Nanobody design against a Persicobacter Sel1 repeat protein

The target is a Sel1 repeat family protein from Persicobacter, possibly a single domain of it.

Target sequence: MALQWNVYALKDQQATISKAQQAFVQQQYEDCLQLSQQALSEGDNDEAQLLEGLSYWYLGKKKSAEKSLKKAEKMGNLKACQILKSWKQ

Starting nanobody, numbered sequentially along the chain: QVQLQESGGGLVQAGGSLRLSCAASGTDSEIVRMGWYRQAPGKEREFVATIIFFGLTFYADSVKGRFTISRDNAKNTVYLQMNSLKPEDTAVYYCAVLLKSDGQKTYWGQGTQVTVSS

The two are predicted to dock like this:
């Protein structure tokens, strides 16, 4: 049960992140936000955290975007780091 | 008022290359997303590539390694370098841009035809 649950959780998160990225590239930012948050509820992931931040930004929620991108940066996401660095200038 | 001018389409043999350009004019607002989408006859428009802040890029799996998106911020122009073209790449290619002033509105070009013969 625990080993199968962990395998299902990892597969579920990867599938959810893939769907979030699909929503993002299709400019469906509300869907991307919801899917990113669903993926994060399944465990930490820097890509999901990046997608959450990007979705917030395109939805006009700048404070939430910055918070999410800072979390992604702390997880080692280089793209989030580059975005945050550009905003300080 | 935003106007998008696509160019660079045409007829090419499989294995060949084309470079698409899309110049945006008629706005002083910052362009915060530029991208390319394509539509083949009888199919829905599909994502090809997008470029956002500082060269962060996303590609459809079908074009990774063959297509490269880039932008020239001074000219408000996005480019799509398409290498190793396949007949499956045949479609009308549309430029899309998103302005900072209205994050919910995407502007679309009129499209440029790409035809790849076998």
């Amino acid at each position: 049960m625990a080993l199968q649950w962990n395998v299902y959780a990892l597969k579920d998160q990867q599938a959810t992140i893939s769907k979030a990225q699909q929503a993002f590239v299709q400019q469906q930012y509300e869907d991307c936000l919801q899917l990113s948050q669903q993926a994060l509820s399944e465990g930490d992931n820097d890509e999901a955290q990046l997608l959450e931040g990007l979705s917030y930004w395109y939805l006009g929620k700048k404070k939430s975007a910055e918070k999410s991108l800072k979390k992604a940066e702390k997880m080692g996401n280089l793209k989030a780091c580059q975005i945050l660095k550009s905003w300080k200038q | 008022q935003v106007q998008l001018q696509e160019s660079g389409g045409g007829l090419v043999q499989a294995g060949g290359s084309l470079r698409l350009s899309c110049a945006a004019s008629g706005t002083d607002s910052e362009i915060v997303r530029m991208g390319w989408y394509r539509q083949a006859p009888g199919k829905e428009r599909e994502f090809v590539a997008t470029i956002i802040f500082f060269g962060l890029t996303f590609y459809a799996d079908s074009v990774k390694g063959r297509f490269t998106i880039s932008r020239d911020n001074a000219k408000n122009t996005v480019y799509l370098q398409m290498n190793s073209l396949k007949p499956e790449d045949t479609a009308v290619y549309y430029c899309a841009v998103l302005l900072k002033s209205d994050g919910q509105k995407t502007y679309w070009g009129q499209g440029t035809q790409v035809t790849v013969s076998s």

All structures and outcomes here are computed, and none has been confirmed by experiment.

The first variant is F54P. Phe54, in the binder's CDR2, rests against target Ser86. Weaker binding is computed for F54P. The variant cannot be placed on the target with confidence, perhaps because proline restricts the loop's backbone and has no amide hydrogen to donate.

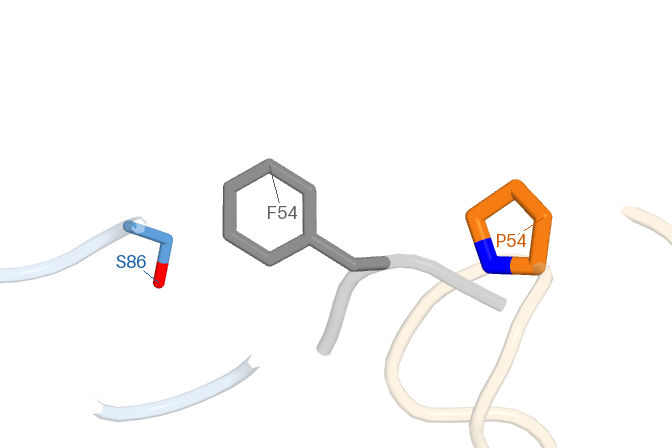
F54P laid onto the earlier pose near target Ser86, with the old side chain gray, the new one orange and target residues blue. Only one of the repeated predictions is pictured each time, with dashes for its possible hydrogen bonds; the discussion ignores those that don't recur across predictions.

R33I changes CDR1, where Arg33 hydrogen-bonds to target Tyr29 and the backbone of Phe24 and Val25, and also leans on Val25. With R33I, the binder likely ranks far below the working design, which is still the starting sequence. No reliable binding mode emerges. Isoleucine lacks arginine's reach and its hydrogen-bond donors, so the swap probably removes a polar anchor.

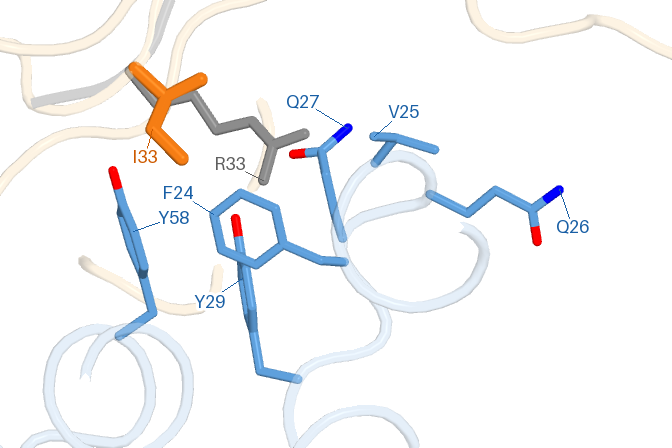
R33I overlaid on the earlier pose, with target Phe24, Val25 and Tyr29.

T106N is in CDR3, where Thr106 lies against target Gln27 and hydrogen-bonds to it. Basically, T106N leaves predicted binding where it was, and it is not kept. Asparagine retains the hydrogen bond without the packing, which suggests that the packing is dispensable.

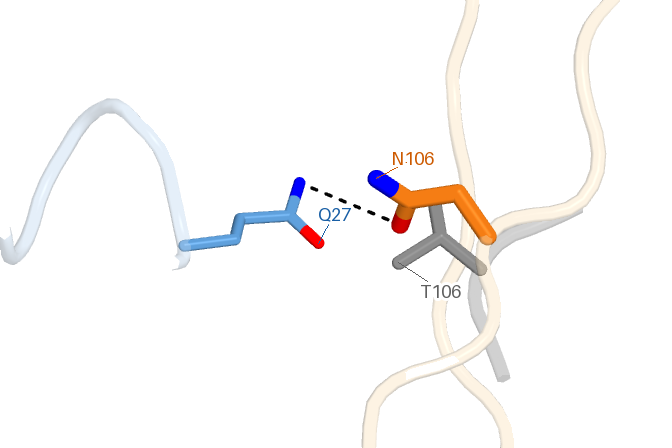
T106N beside target Gln27.

V32T alters a CDR1 residue that touches target Trp57 and bonds through its backbone to Tyr58. Following V32T, the modelled complex is about equally stable, so Val32 stays. Threonine makes both contacts, probably because it has nearly the shape of valine and the hydrogen bond needs no particular side chain.

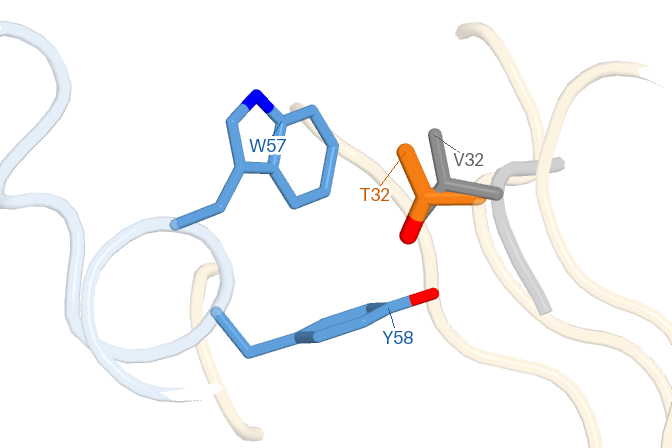
V32T with target Trp57 and Tyr58.

L56W returns to CDR2, where Leu56 sits against target Lys79 and Ile83. Much weaker binding is computed for L56W. The variant's position on the target is uncertain, and a likely cause is that the indole ring is too bulky to fit against this helix.

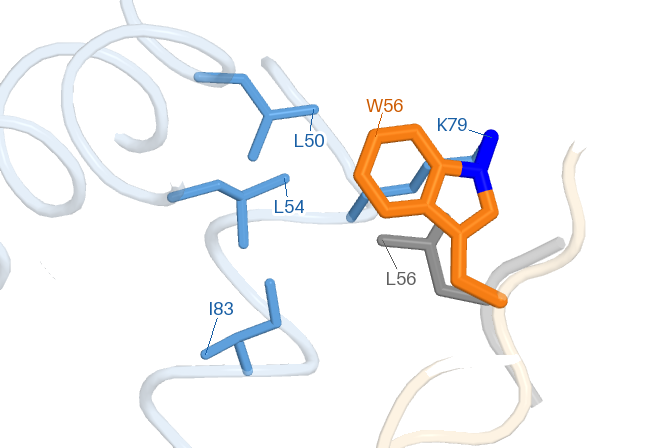
L56W among target Leu50, Leu54, Lys79 and Ile83.

I52N replaces a CDR2 isoleucine that contacts target Leu54. With I52N, the binder likely ranks far below the working design. The prediction settles on no dependable arrangement. An amide is a poor partner for leucine, and burying it would cost hydrogen bonds to water, which may explain the drop.

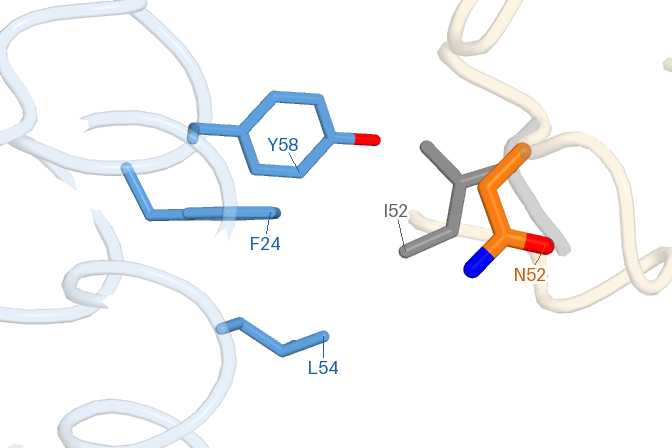
I52N superimposed on the earlier pose, near target Phe24, Leu54 and Tyr58.

L56E puts an acid in place of the leucine that meets target Lys79 and Ile83. Basically, L56E pushes predicted binding sharply downward. No trustworthy complex results. Glutamate could in principle pair with Lys79, but the site seems to need a nonpolar surface against Ile83 and the hydrocarbon stretch of the lysine.

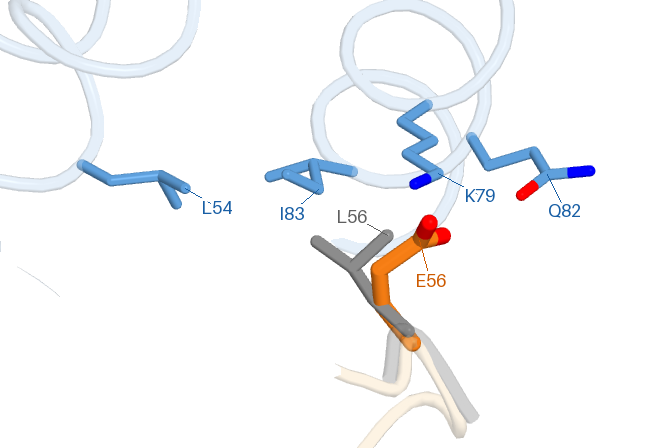
L56E laid onto the earlier pose, with target Lys79, Gln82 and Ile83.

F58S changes the CDR2 phenylalanine that lies against target Phe24. Following F58S, the predicted complex is far less stable. Its geometry is uncertain too. Serine is small and polar, so it probably leaves uncovered the hydrophobic surface that the ring was shielding.

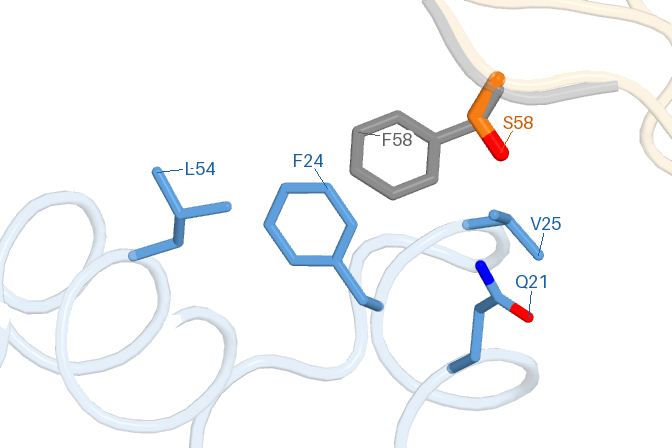
F58S overlaid on the earlier pose, near target Phe24, Val25 and Leu54.

T106V revisits the threonine that both touches and hydrogen-bonds to target Gln27. Essentially unaltered binding is computed for T106V, and Thr106 remains. Valine keeps the packing and loses the hydrogen bond, the reverse of asparagine. Apparently neither interaction is essential when the other is present.

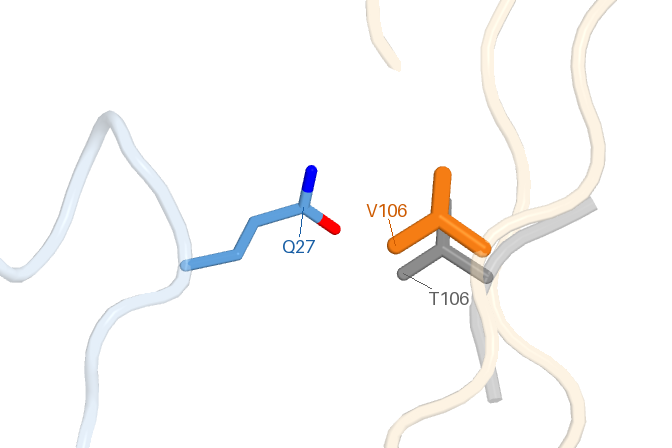
T106V next to target Gln27.

L98P is in CDR3, where Leu98 contacts target Tyr58. With L98P, the binder likely ranks far below the working design. The model cannot position it reliably. Proline may both give up leucine's contact with the aromatic ring and distort the base of CDR3, and this variant does not separate the two effects.

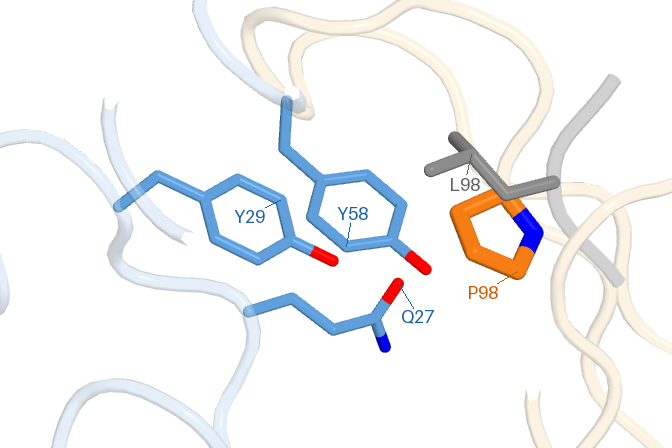
L98P superimposed on the earlier pose, with target Gln27, Tyr29 and Tyr58.

F54G removes the binder ring that rests against target Ser86. Basically, F54G pushes predicted binding strongly upward, and this variant becomes the working design. The backbone of Gly54 hydrogen-bonds to target Gln82, and the binder's neighboring Phe53 gains a contact with target Trp87. The ring probably held CDR2 away from the helix. Glycine lets the loop settle closer without the backbone constraints that proline imposes.

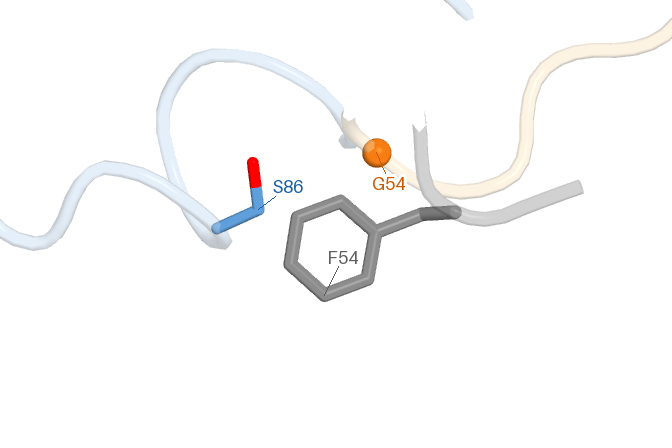
F54G beside target Ser86.

L56V, made on top of F54G, shortens the side chain facing target Lys79 and Ile83. Following L56V, the modelled complex is more stable, and the working design now carries both swaps. Val56 keeps those contacts and adds Gln82. Elsewhere, the backbone of binder Thr57 bonds to target Lys79, and binder Phe58 reaches target Leu54. A compact nonpolar residue seems to allow a closer fit, consistent with the losses seen for bulky tryptophan and charged glutamate.

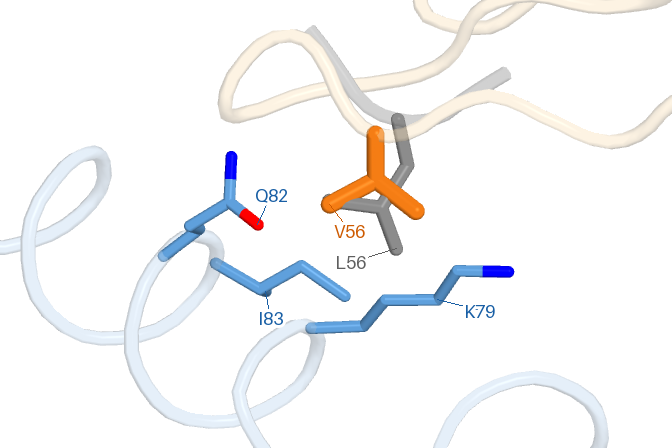
L56V with target Lys79, Gln82 and Ile83.

F53L changes a CDR2 residue that now nestles among target Leu54, Trp57, Tyr58, Ile83 and Trp87. About the same binding is computed for F53L, so Phe53 stays. Leucine holds on to Trp57, Tyr58 and Ile83 but loses the other two. Binder Ile52 picks up target Phe24 and binder Phe58 picks up Val25, while binder Arg33 stops leaning on Phe24. These small shifts may offset the losses, and the pocket does not appear to require an aromatic ring.

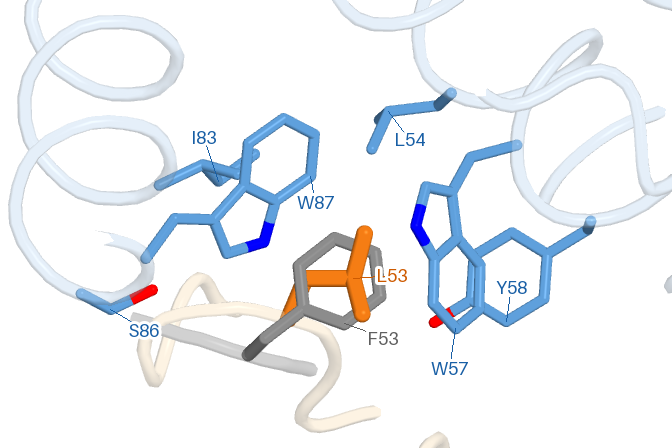
F53L among target Leu54, Trp57, Tyr58, Ile83 and Trp87.

V56D replaces the valine lying against target Lys79, Gln82 and Ile83. With V56D, the binder likely ranks far below the working design. No credible docking is found. Aspartate is close to valine in size, so its charge is the probable cause, as with glutamate earlier.

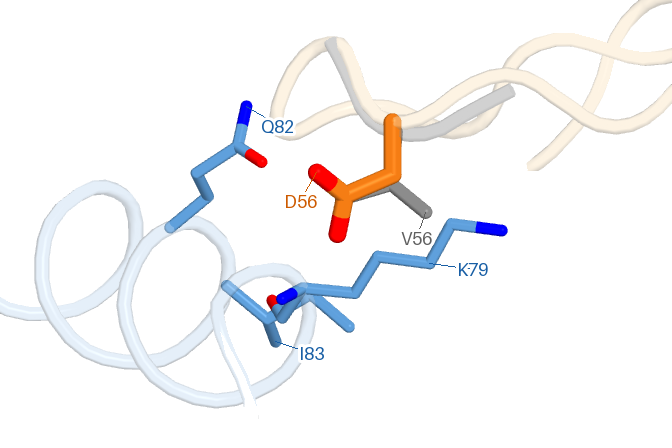
V56D laid onto the earlier pose, with target Lys79, Gln82 and Ile83.

G54A adds a methyl group to the glycine, whose backbone bonds to both target Gln82 and Ser86 in the current model. Basically, G54A moves predicted binding neither way, and glycine is retained. Alanine keeps the Gln82 bond, loses the one to Ser86, and touches Gln82 and Ile83. This suggests that the position needs a small residue with a free backbone amide, and that glycine's unusual flexibility is optional.

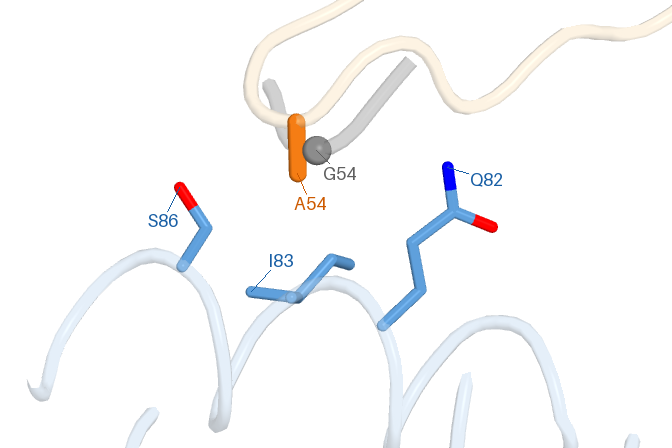
G54A near target Gln82, Ile83 and Ser86.

F58D swaps out the binder ring that now contacts target Phe24 and Leu54. Following F58D, the predicted complex is far less stable. The variant has no well-defined placement. Like serine, aspartate is probably too small and polar to cover this patch, and it brings a charge as well.

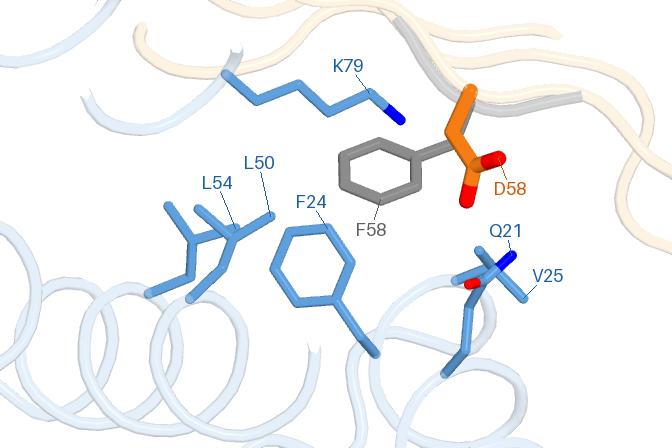
F58D overlaid on the earlier pose, near target Phe24, Leu54 and Lys79.

Q104L is in CDR3, where Gln104 lies against target Tyr29. Practically unchanged binding is computed for Q104L, and it is not carried forward. Leucine touches the same tyrosine, so either side chain seems able to supply this contact, with no evident reward for being more hydrophobic.

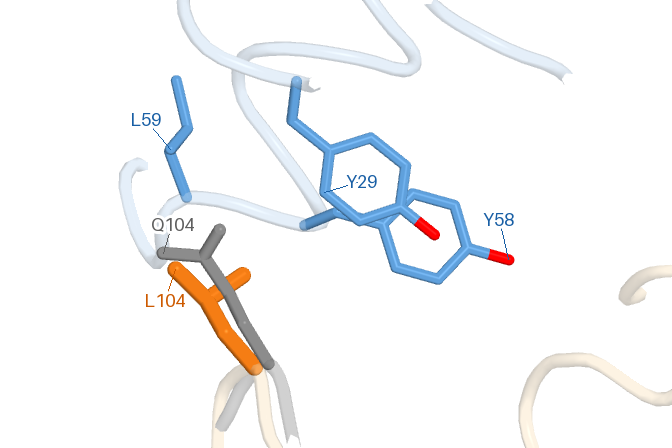
Q104L with target Tyr29, Tyr58 and Leu59.

F58W enlarges the ring that meets target Phe24 and Leu54. With F58W, the binder likely ranks alongside the working design, which keeps Phe58. Tryptophan preserves both contacts and extends to target Gln21, Val25 and Lys79. A large aromatic residue seems to suit the site, although the contacts do not explain why the wider footprint brings no gain.

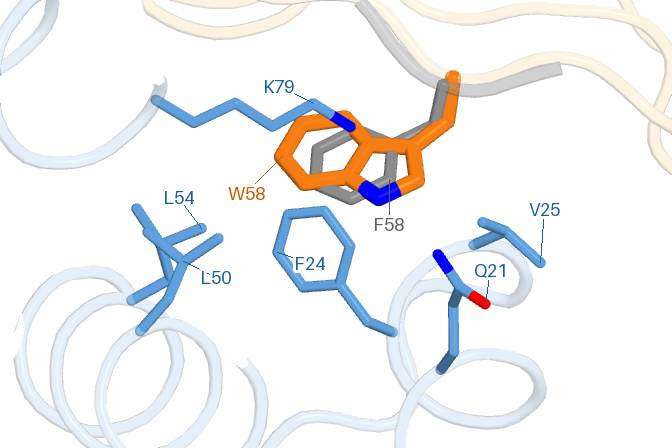
F58W among target Gln21, Phe24, Val25, Leu54 and Lys79.

The best design overall carries F54G and L56V. It is predicted to bind far better than the starting nanobody, and its interface is modelled with confidence.

Final sequence: QVQLQESGGGLVQAGGSLRLSCAASGTDSEIVRMGWYRQAPGKEREFVATIIFGGVTFYADSVKGRFTISRDNAKNTVYLQMNSLKPEDTAVYYCAVLLKSDGQKTYWGQGTQVTVSS

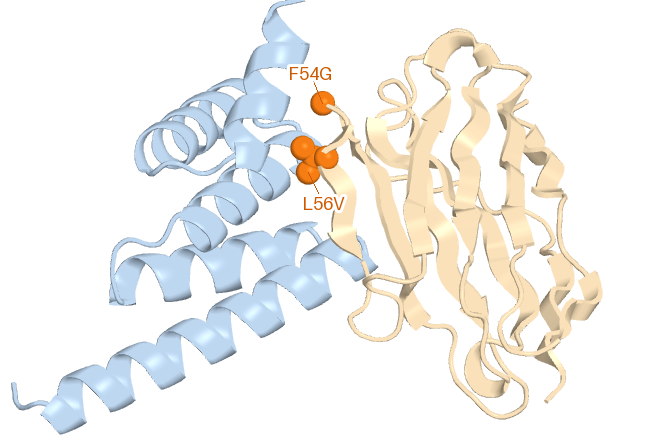
The whole final complex, with the target pale blue, the binder pale orange and the changed positions, 54 and 56, as orange spheres.

Against this target, the predictions favor a hydrophobic CDR2 that fits closely against the helices. Binder Ile52 and an aromatic residue at 58, phenylalanine or tryptophan, cover the patch around target Phe24 and Leu54. Phenylalanine or leucine at 53 meets target Trp57, Tyr58 and Ile83. Along the helix from target Lys79 to Ser86, small side chains are preferred: glycine or alanine at binder position 54, and valine at 56.

Outside CDR2, the predictions favor keeping Arg33 for its hydrogen bonds and Leu98 against target Tyr58, though each was tested with only one swap. Framework residues Tyr37 and Phe47 also contact the target around Val25 but were never varied. Binder positions 32, 104 and 106 tolerate the swaps tried without a clear gain. The changes to avoid, on these predictions, are proline at 54 or 98, tryptophan or an acid at 56, small polar or acidic residues at 58, asparagine at 52 and isoleucine at 33.